# Shaping a nanobody to a ferritin-like protein

The target is a ferritin-like diiron domain-containing protein from Synechococcus, and the sequence shown may be just one domain of it. The site spans the faces of two helices and a neighbouring loop.

Target sequence: MTTTPNTEALAVASRPAQRRRPVPRALAADVLSHLQLHLQMELQASYDYFRLAVWFAERDLKGFAAFARQEALSEHQHACLVADHLIDRSQPVELATLQPNTDTWDSVEAATKFVFDNEVAVTASAQQIYSMAERAGDYITSVFLDGILQQQTDSEAQAAYMMSRVRLAGEDAAALLLIDQELSRGEDDRPRLAKDGDS

The binder is a nanobody of 119 residues, with binding loops CDR1, CDR2 and CDR3.

Starting binder: EVQLLESGGGLVQPGGSLRLSCAASGRLTDNAILAWFRQAPGKERELVSEISHRGSTNYADSVKGRFTISRDNSKNTLYLQMNSLKPEDTAVYYCNAYMLDGSRLVDYWGQGTLVTVSS

In silico complex, binder last:
């Protein structure tokens, strides 16, 4: 059972003034509208990676399927972070239709390139909004986006590593199954110079 | 694919008014941000105004109070009402849709329509 207000309490909360909490400074209109699009992008990416996980599972590549499922969860978490930022700033959260991905990837390499390209696009969108926030003097949004951008550095690097590994395997099924087995065991992570715990 | 077609440009005296239209066809998504940009000779293309699907608007400082952006979602048409025109408003005006196409945020552009404000 949640502590969510009942229906009558919600109706009372919509009455003006007496139920309104103090609000933070409003977002600039361009920052707001582009954050809404970015939220939609993150939700769409999560849905796309879910489709990709299904595509891998249908081809008996269960390690790659697990990787894609984890990416789907990660993009959903990013969507949650963007939505929470909007809610905390007393802004509307606008949701639009998600489109099922109907792509057919021609190869495991094409599928991994799809992931890498998506991560690059997410980074580019966040960078654009960062620039808008800086121009507006909206430091709170800039600090929020610093976290997203730092995560995108790791996401792009991991996607690039995966694409590189798959490209080395080429059309060699044994090599692809080896990578798949490593993914099933959680053993196929990009090399890092910094030890665990430094990050 | 989205196609955008502008109309309504022309020659007008300072202080005059024009209304630009942009008809969109193809797959315009629910959450597309529609916009007008302009490019004066020798300058970079700049945002004039944008409008979200739900009608939230943003204007360049140089046009606030003089220009009004609107959209008719039933006709997939974007408008720009330009009042109190100045010579510095002379430019090619481009319709733009910024939207998620598949997994990528992309810009779609119209061909542009010329607005000349001659003193």
């Amino acid at each position: 059972m949640t502590t969510t207000p009942n229906t009558e309490a919600l109706a009372v909360a919509s009455r003006p003034a007496q139920r309104r909490r103090p609000v933070p400074r409003a977002l600039a209109a361009d920052v707001l509208s582009h954050l809404q699009l970015h939220l939609q992008m993150e939700l769409q990416a999560s849905y796309d990676y879910f489709r990709l996980a299904v595509w891998f599972a249908e081809r008996d590549l269960k390690g790659f399927a697990a990787f894609a499922r984890q990416e789907a969860l990660s993009e959903h978490q990013h969507a949650c972070l963007v939505a929470d930022h909007l809610i905390d700033r007393s802004q509307p959260v606008e949701l639009a239709t998600l489109q099922p991905n109907t792509d057919t990837w021609d190869s495991v390499e094409a599928a991994t390139k799809f992931v890498f390209d998506n991560e690059v696009a997410v980074t580019a969108s966040a960078q654009q909004i960062y620039s808008m926030a800086e121009r507006a003097g909206d430091y709170i949004t800039s600090v929020f986006l610093d976290g997203i951008l730092q995560q995108q550095t790791d996401s792009e690097a991991q996607a690039a590593y995966m694409m590189s590994r798959v490209r080395l395997a080429g059309e060699d099924a044994a090599a692809l199954l080896l990578i798949d087995q490593e993914l099933s065991r959680g053993e196929d992570d990009r090399p890092r110079l910094a030890k665990d715990g430094d990050s | 694919e989205v196609q955008l077609l502008e109309s309504g440009g022309g020659l007008v005296q300072p202080g005059g008014s024009l209304r630009l239209s942009c008809a969109a066809s193809g797959r315009l998504t629910d959450n597309a941000i529609l916009a007008w940009f302009r490019q004066a000779p020798g300058k970079e293309r700049e945002l004039v105004s944008e409008i979200s699907h739900r009608g939230s608007t943003n204007y360049a400082d140089s046009v606030k109070g003089r220009f009004t952006i609107s959209r008719d979602n039933s006709k997939n048409t974007l408008y720009l009402q330009m009042n109190s025109l100045k010579p510095e408003d002379t430019a090619v005006y481009y319709c733009n849709a910024y939207m998620l196409d598949g997994s990528r945020l992309v810009d779609y552009w119209g061909q542009g329509t010329l607005v000349t404000v001659s003193s």

Residues are numbered sequentially along each chain, not by an antibody scheme. None of these binders has been made or tested, and all structures and binding effects are computed. Each mutant is built on the best design so far, the incumbent, and compared with it. Mutations always refer to the binder.

On the target, one helix supplies Ala29 through Asp48, the other Phe114 through Gln128, and the loop Pro92 through Thr97.

## CDR1 and CDR2

T29F replaces a CDR1 threonine that makes no steady contact with the target. Were the binder to take it on, the predicted result would be a loss of binding. The phenylalanine finds no partner either, while binder Asp30 loses its hydrogen bond to target Thr97 and binder Asn31 leaves target Leu37. The bulky ring may disturb the loop that presents these neighbours.

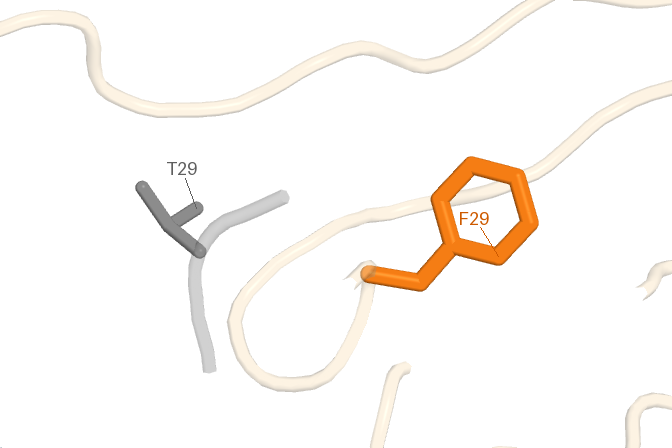
T29F, with the old binder laid onto the new pose, the old side chain gray and the new one orange; target residues, blue in these close-ups, are too distant to appear here. These views use one predicted model apiece and draw its polar contacts as dashes; some don't hold up in repeat predictions, and the text doesn't count them.

S56D alters a CDR2 serine that also lacks a steady contact. The binder bearing it is predicted to outperform the incumbent. Asp56 only grazes target Ala29 and Leu32, but binder Asn58 now rests against target Asp30, while binder Asn31 eases off target Ala96. A small shift in seating may be responsible, though the contacts offer no clear explanation. S56D is carried forward.

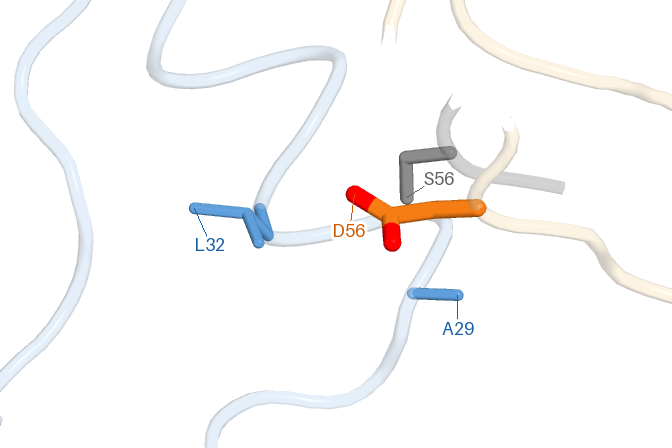
S56D beside target Ala29 and Leu32.

I33Y changes the CDR1 isoleucine that sits against target Ser33, His34 and Leu37. Against the target, this form is expected to perform worse than the incumbent. The tyrosine hydrogen-bonds to target Glu94 but gives up His34. Binder Asp30 gains a hold on target Thr97, yet binder Tyr98 loses its bond to target Gln128, both Arg54 and Asn58 of the binder lose packing, and binder Asp56 comes near the like-charged target Glu94. The ring probably fits poorly and displaces its surroundings.

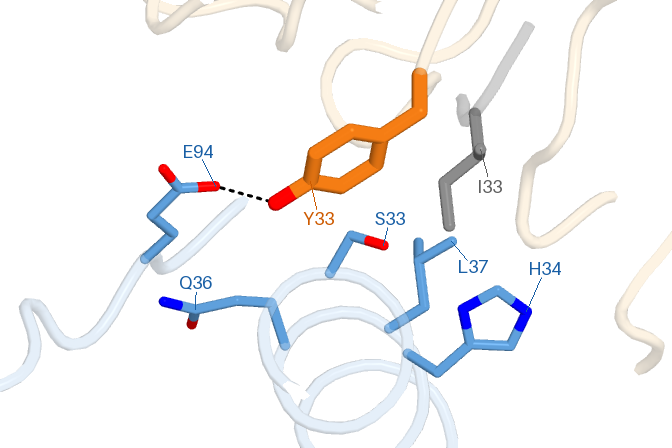
I33Y among target Ser33, His34, Gln36, Leu37 and Glu94.

Next is R27F, at a CDR1 arginine that just brushes target Gln99: predicted binding worsens. The phenylalanine makes the same faint contact, and in CDR3, binder Arg104 comes away from target Ala121. The local contacts do not explain the loss.

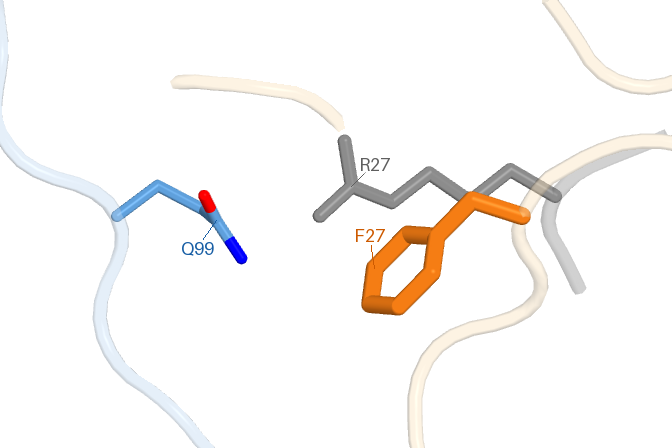
R27F near target Gln99.

## The two helices, from CDR1 to CDR3

I33S/Y98I/S103R changes Ile33 together with CDR3's Tyr98, which lies on target His34 and Leu37 and bonds to Gln128, and Ser103, which hydrogen-bonds to target Asp48. Were the binder to adopt all three, a large loss of binding would be expected. The model cannot place this mutant reliably. Shrinking two side chains over Leu37 could hollow out the interface, but no single mutation can be blamed.

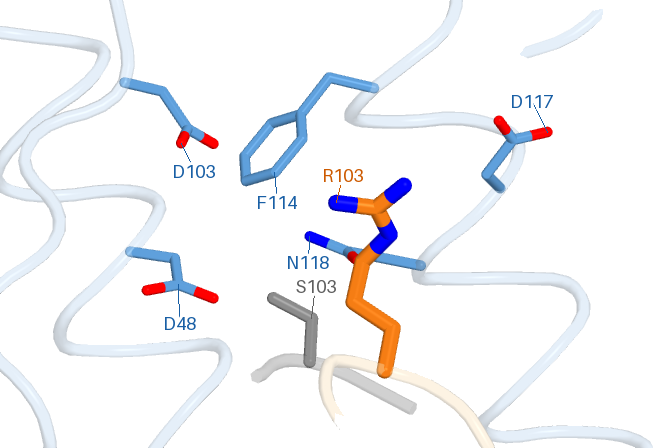
S103R with target Asp48, Asp103, Phe114, Asp117 and Asn118.

R104V shortens a CDR3 arginine that lies along target Asp117, Asn118 and Ala121 and hydrogen-bonds to Asn118. The binder bearing it underperforms the incumbent in the prediction. Valine keeps only Ala121. Reaching across this mostly polar patch seems to need a long side chain with a hydrogen-bonding tip.

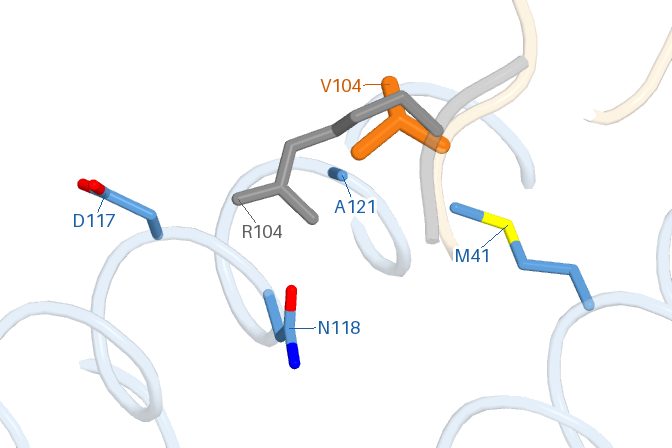
R104V with target Met41, Asp117, Asn118 and Ala121.

I33T puts a smaller, polar residue where isoleucine meets target Ser33, His34 and Leu37. This form is predicted to perform far worse than the incumbent. Threonine hardly reaches Ser33 and Leu37, and binder Asn58 leaves target Asp30; a new bond from binder Asp30 to the backbone of target Thr97 does not compensate. Threonine is branched like isoleucine, so branching alone appears insufficient without the nonpolar bulk.

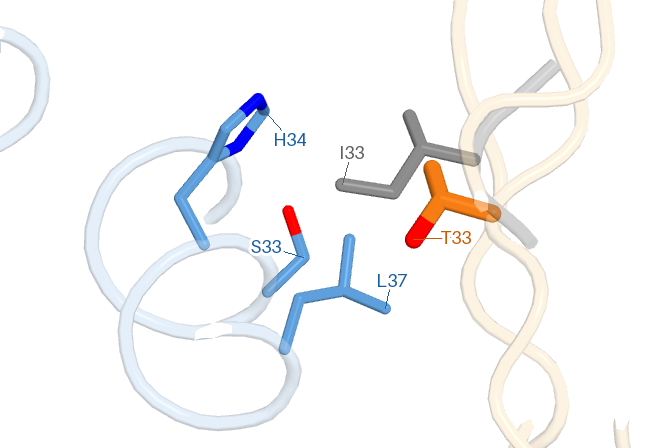
I33T facing target Ser33, His34 and Leu37.

D56R/S103N/L105F reverses the charge of Asp56, which skims target Ala29 and Leu32, replaces the serine bonded to target Asp48, and enlarges the CDR3 leucine resting on target Leu37 and Met41. Computed binding worsens sharply. No dependable pose emerges, so crowding by the phenylalanine is only one possibility among several.

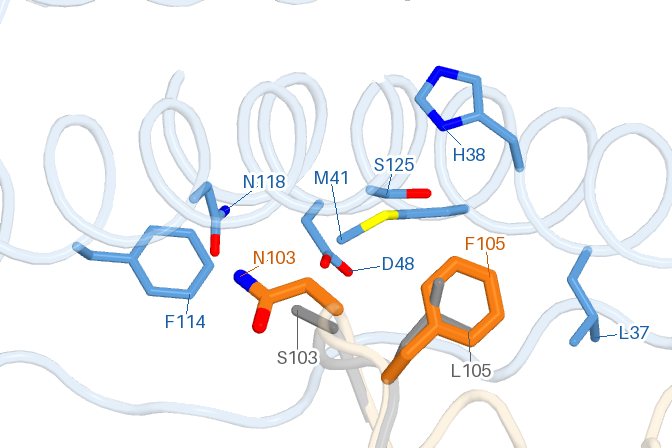
S103N and L105F, laid onto the earlier design's pose, near target Leu37, Met41, Asp48 and Asn118.

Y98F/L100D/S103D removes the hydroxyl that bonds to target Gln128 and installs aspartates at Leu100, which covers target Gln40, Met41 and Gln44, and at Ser103, the partner of target Asp48. Were these changes made, predicted binding would fall steeply. The binder's position becomes uncertain. Burying a charge against Met41 and setting another beside Asp48 are both plausible costs.

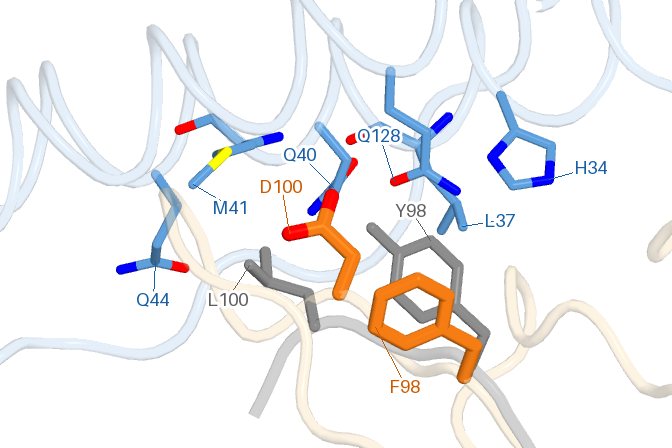
Y98F and L100D, laid onto the earlier design's pose, with target His34, Leu37, Gln40, Met41, Gln44 and Gln128.

N58Y/G102S/L105Y enlarges Asn58, which touches target Asp30, Gly102, which grazes target Gln44, and Leu105, on target Leu37 and Met41. The binder bearing them is predicted to fall far short of the incumbent. Again there is no trustworthy pose. Both mutants with a ring at 105 fare badly, which hints at limited room, although each carries other mutations.

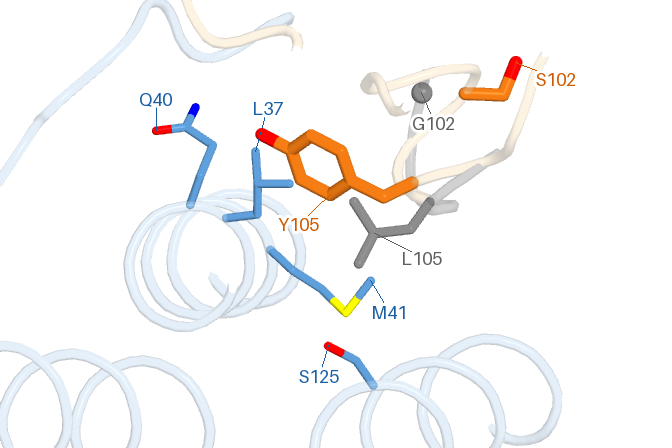
L105Y and G102S near target Leu37, Gln40, Met41 and Ser125.

## Around target His34 and Asp30

Y98F now comes alone, at the tyrosine that covers target His34 and Leu37 and bonds to Gln128. This form is modelled to perform on a par with the incumbent, and Tyr98 stays. Phenylalanine keeps the packing without the hydrogen bond, so the ring seems to matter more than the hydroxyl. This also points to one or both aspartates as the trouble in Y98F/L100D/S103D.

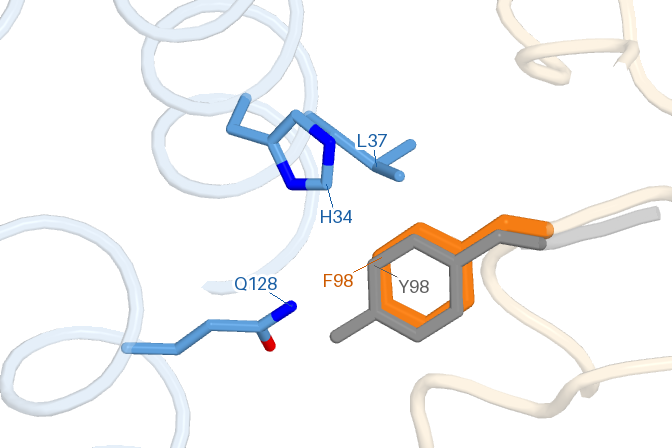
Y98F against target His34, Leu37 and Gln128.

With Y98R, the same tyrosine gives way to a flexible, charged chain, and predicted binding worsens. Arginine keeps target Leu37 and the bond to Gln128 but loses His34. Binder Ser103 settles onto target Gln44 and Ala45, while binder Leu100 and Arg104 lose packing on Gln44 and Ala121, respectively. The hydrogen bond apparently cannot stand in for a flat ring against His34.

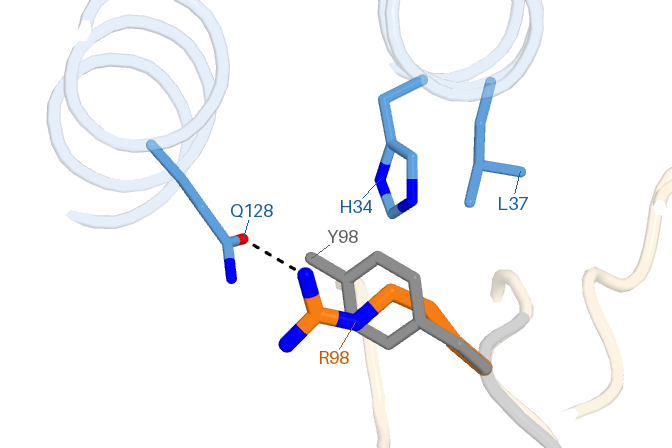
Y98R against target His34, Leu37 and Gln128.

N58S trims the CDR2 asparagine resting on target Asp30. Were the binder to take it on, the expected result would be improved binding. Serine scarcely touches Asp30, and binder Glu50 gains a hydrogen bond to target His34. The smaller residue may let this face settle more comfortably against the helix. N58S joins S56D in the incumbent.

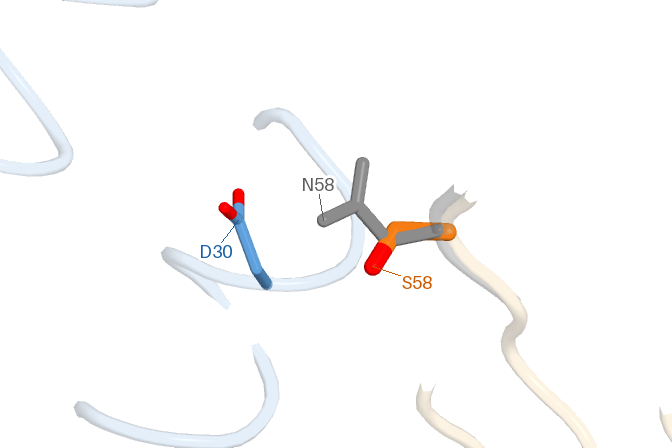
N58S beside target Asp30.

## Between target Gln40 and the loop

N31R/L100F/S103T changes Asn31, in light contact with target Gln36, Leu37, Gln40 and Ala96, along with Leu100, on target Gln40, Met41 and Gln44, and Ser103, bonded to target Asp48. The binder bearing them is expected to underperform the incumbent by a wide margin. The model finds no convincing placement. Each substitution adds bulk, so crowding is plausible, but their effects cannot be separated.

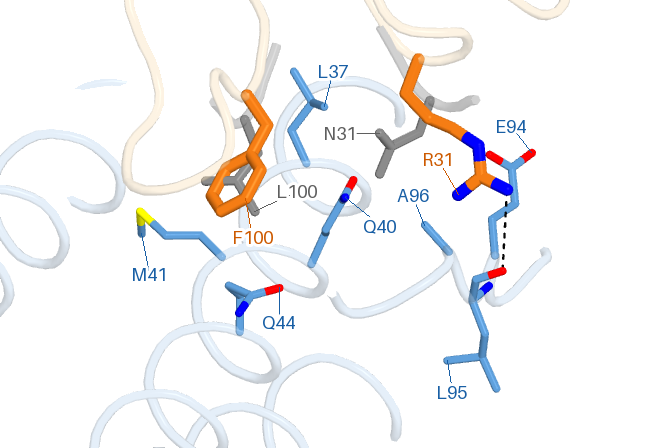
L100F and N31R with target Leu37, Gln40, Met41, Gln44, Glu94 and Ala96.

D30E/N31L/T57A alters three lightly engaged binder residues: Asp30 near target Ala96 and Thr97, Asn31 near target Gln36, Leu37, Gln40 and Ala96, and Thr57 near target Ala29. This form is predicted to perform better than the incumbent. Glu30 lies against Ala96 and hydrogen-bonds to Thr97, including its backbone. Leu31 nestles among Leu37, Gln40, Glu94 and Ala96, while Ala57 remains peripheral. Longer reach and a nonpolar filling between helix and loop are likely contributors, though no mutation is tried alone. All three are carried forward.

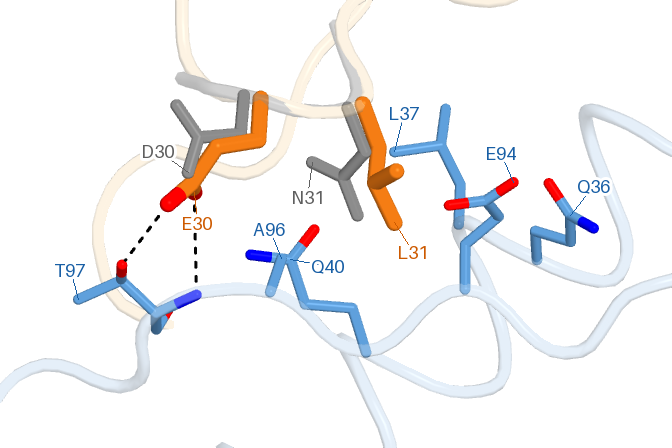
N31L and D30E with target Gln36, Leu37, Gln40, Glu94, Ala96 and Thr97.

## Along target Leu37 and Met41

In Y98P, proline replaces the tyrosine on target His34, Leu37 and Gln128, and computed binding worsens greatly. No reliable pose remains. Proline removes the aromatic surface and a backbone hydrogen-bond donor, so it may also distort the base of CDR3.

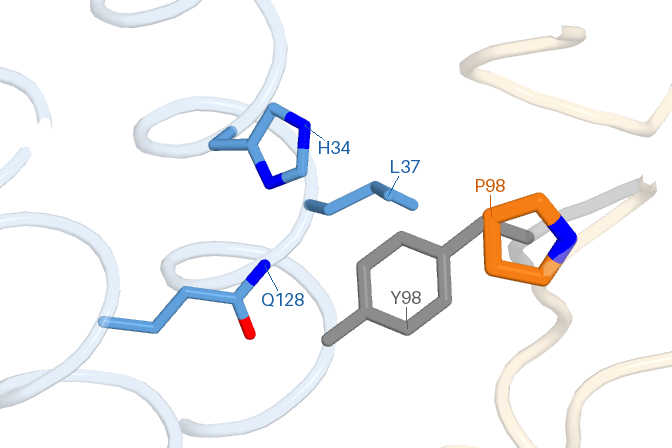
Y98P, laid onto the earlier design's pose, with target His34, Leu37 and Gln128.

L100I swaps the leucine on target Gln40, Met41 and Gln44 for its isomer. Were the binder to adopt it, predicted binding would be essentially unchanged. Isoleucine keeps the glutamines and lets go of Met41, suggesting some latitude in shape at this size. Leu100 is retained.

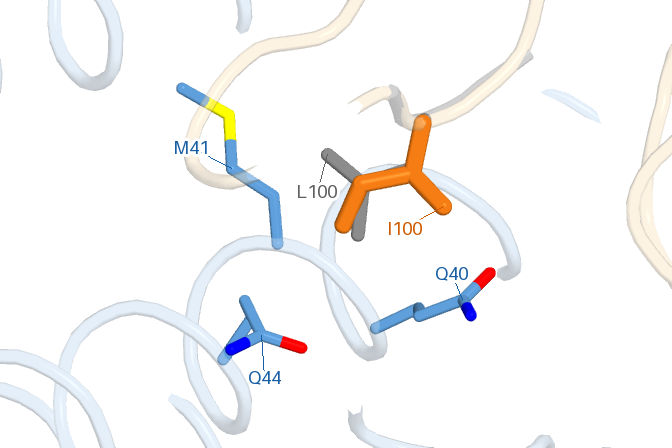
L100I over target Gln40, Met41 and Gln44.

I33K introduces a positive charge where isoleucine meets target Ser33, His34 and Leu37. The binder bearing it is predicted to trail the incumbent badly. Lysine touches and hydrogen-bonds to His34 but abandons Ser33 and Leu37. Binder Glu50 loses His34 and approaches the like-charged target Asp30, and binder Leu31 leaves target Glu94. Binder Ser103 trades target Asp48 for Asn118, and binder His53 bonds to Glu94. As with tyrosine and threonine, new polar contacts seem a poor exchange for isoleucine's nonpolar fit.

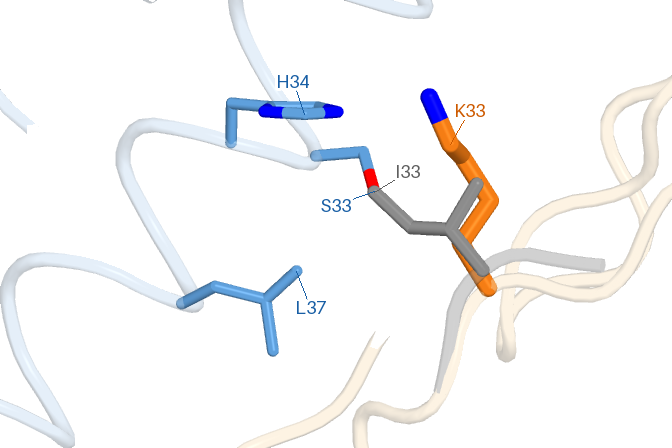
I33K facing target Ser33, His34 and Leu37.

## What the target wants

The best design overall is D30E/N31L/S56D/T57A/N58S. Its interface is modelled with confidence, and it is predicted to bind far better than the starting nanobody.

Final binder: EVQLLESGGGLVQPGGSLRLSCAASGRLTELAILAWFRQAPGKERELVSEISHRGDASYADSVKGRFTISRDNSKNTLYLQMNSLKPEDTAVYYCNAYMLDGSRLVDYWGQGTLVTVSS

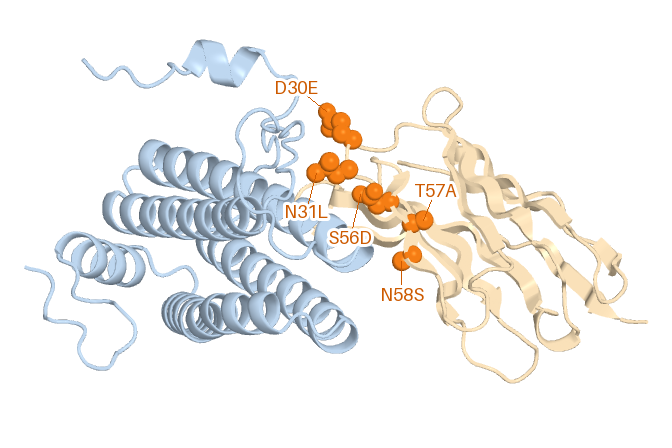
The final complex, with the target pale blue, the binder pale orange and the side chains that differ from the start as orange spheres.

The predictions favor a nonpolar cover over target His34, Leu37 and Met41. On the binder, that means isoleucine at 33, a tyrosine or phenylalanine ring at 98, and leucine or isoleucine at 100. Leucines at 31 and 105 complete the cover, although neither position is varied alone.

Around this centre, the favored design has polar side chains that reach their partners. Binder Glu30 bonds to target Thr97, Glu50 to His34, Ser103 to Asp48 and Arg104 to Asn118, while binder Arg54 forms a salt bridge with target Glu94. At the CDR2 edge, the predictions prefer aspartate at 56 and a small serine at 58.

They disfavor polar, charged or oversized replacements for binder Ile33, arginine or proline at 98, valine at 104, and phenylalanine at 27 or 29. Every combination that changes several residues including part of CDR3 also fares badly in the model, so that loop is best varied one residue at a time, with its packing preserved.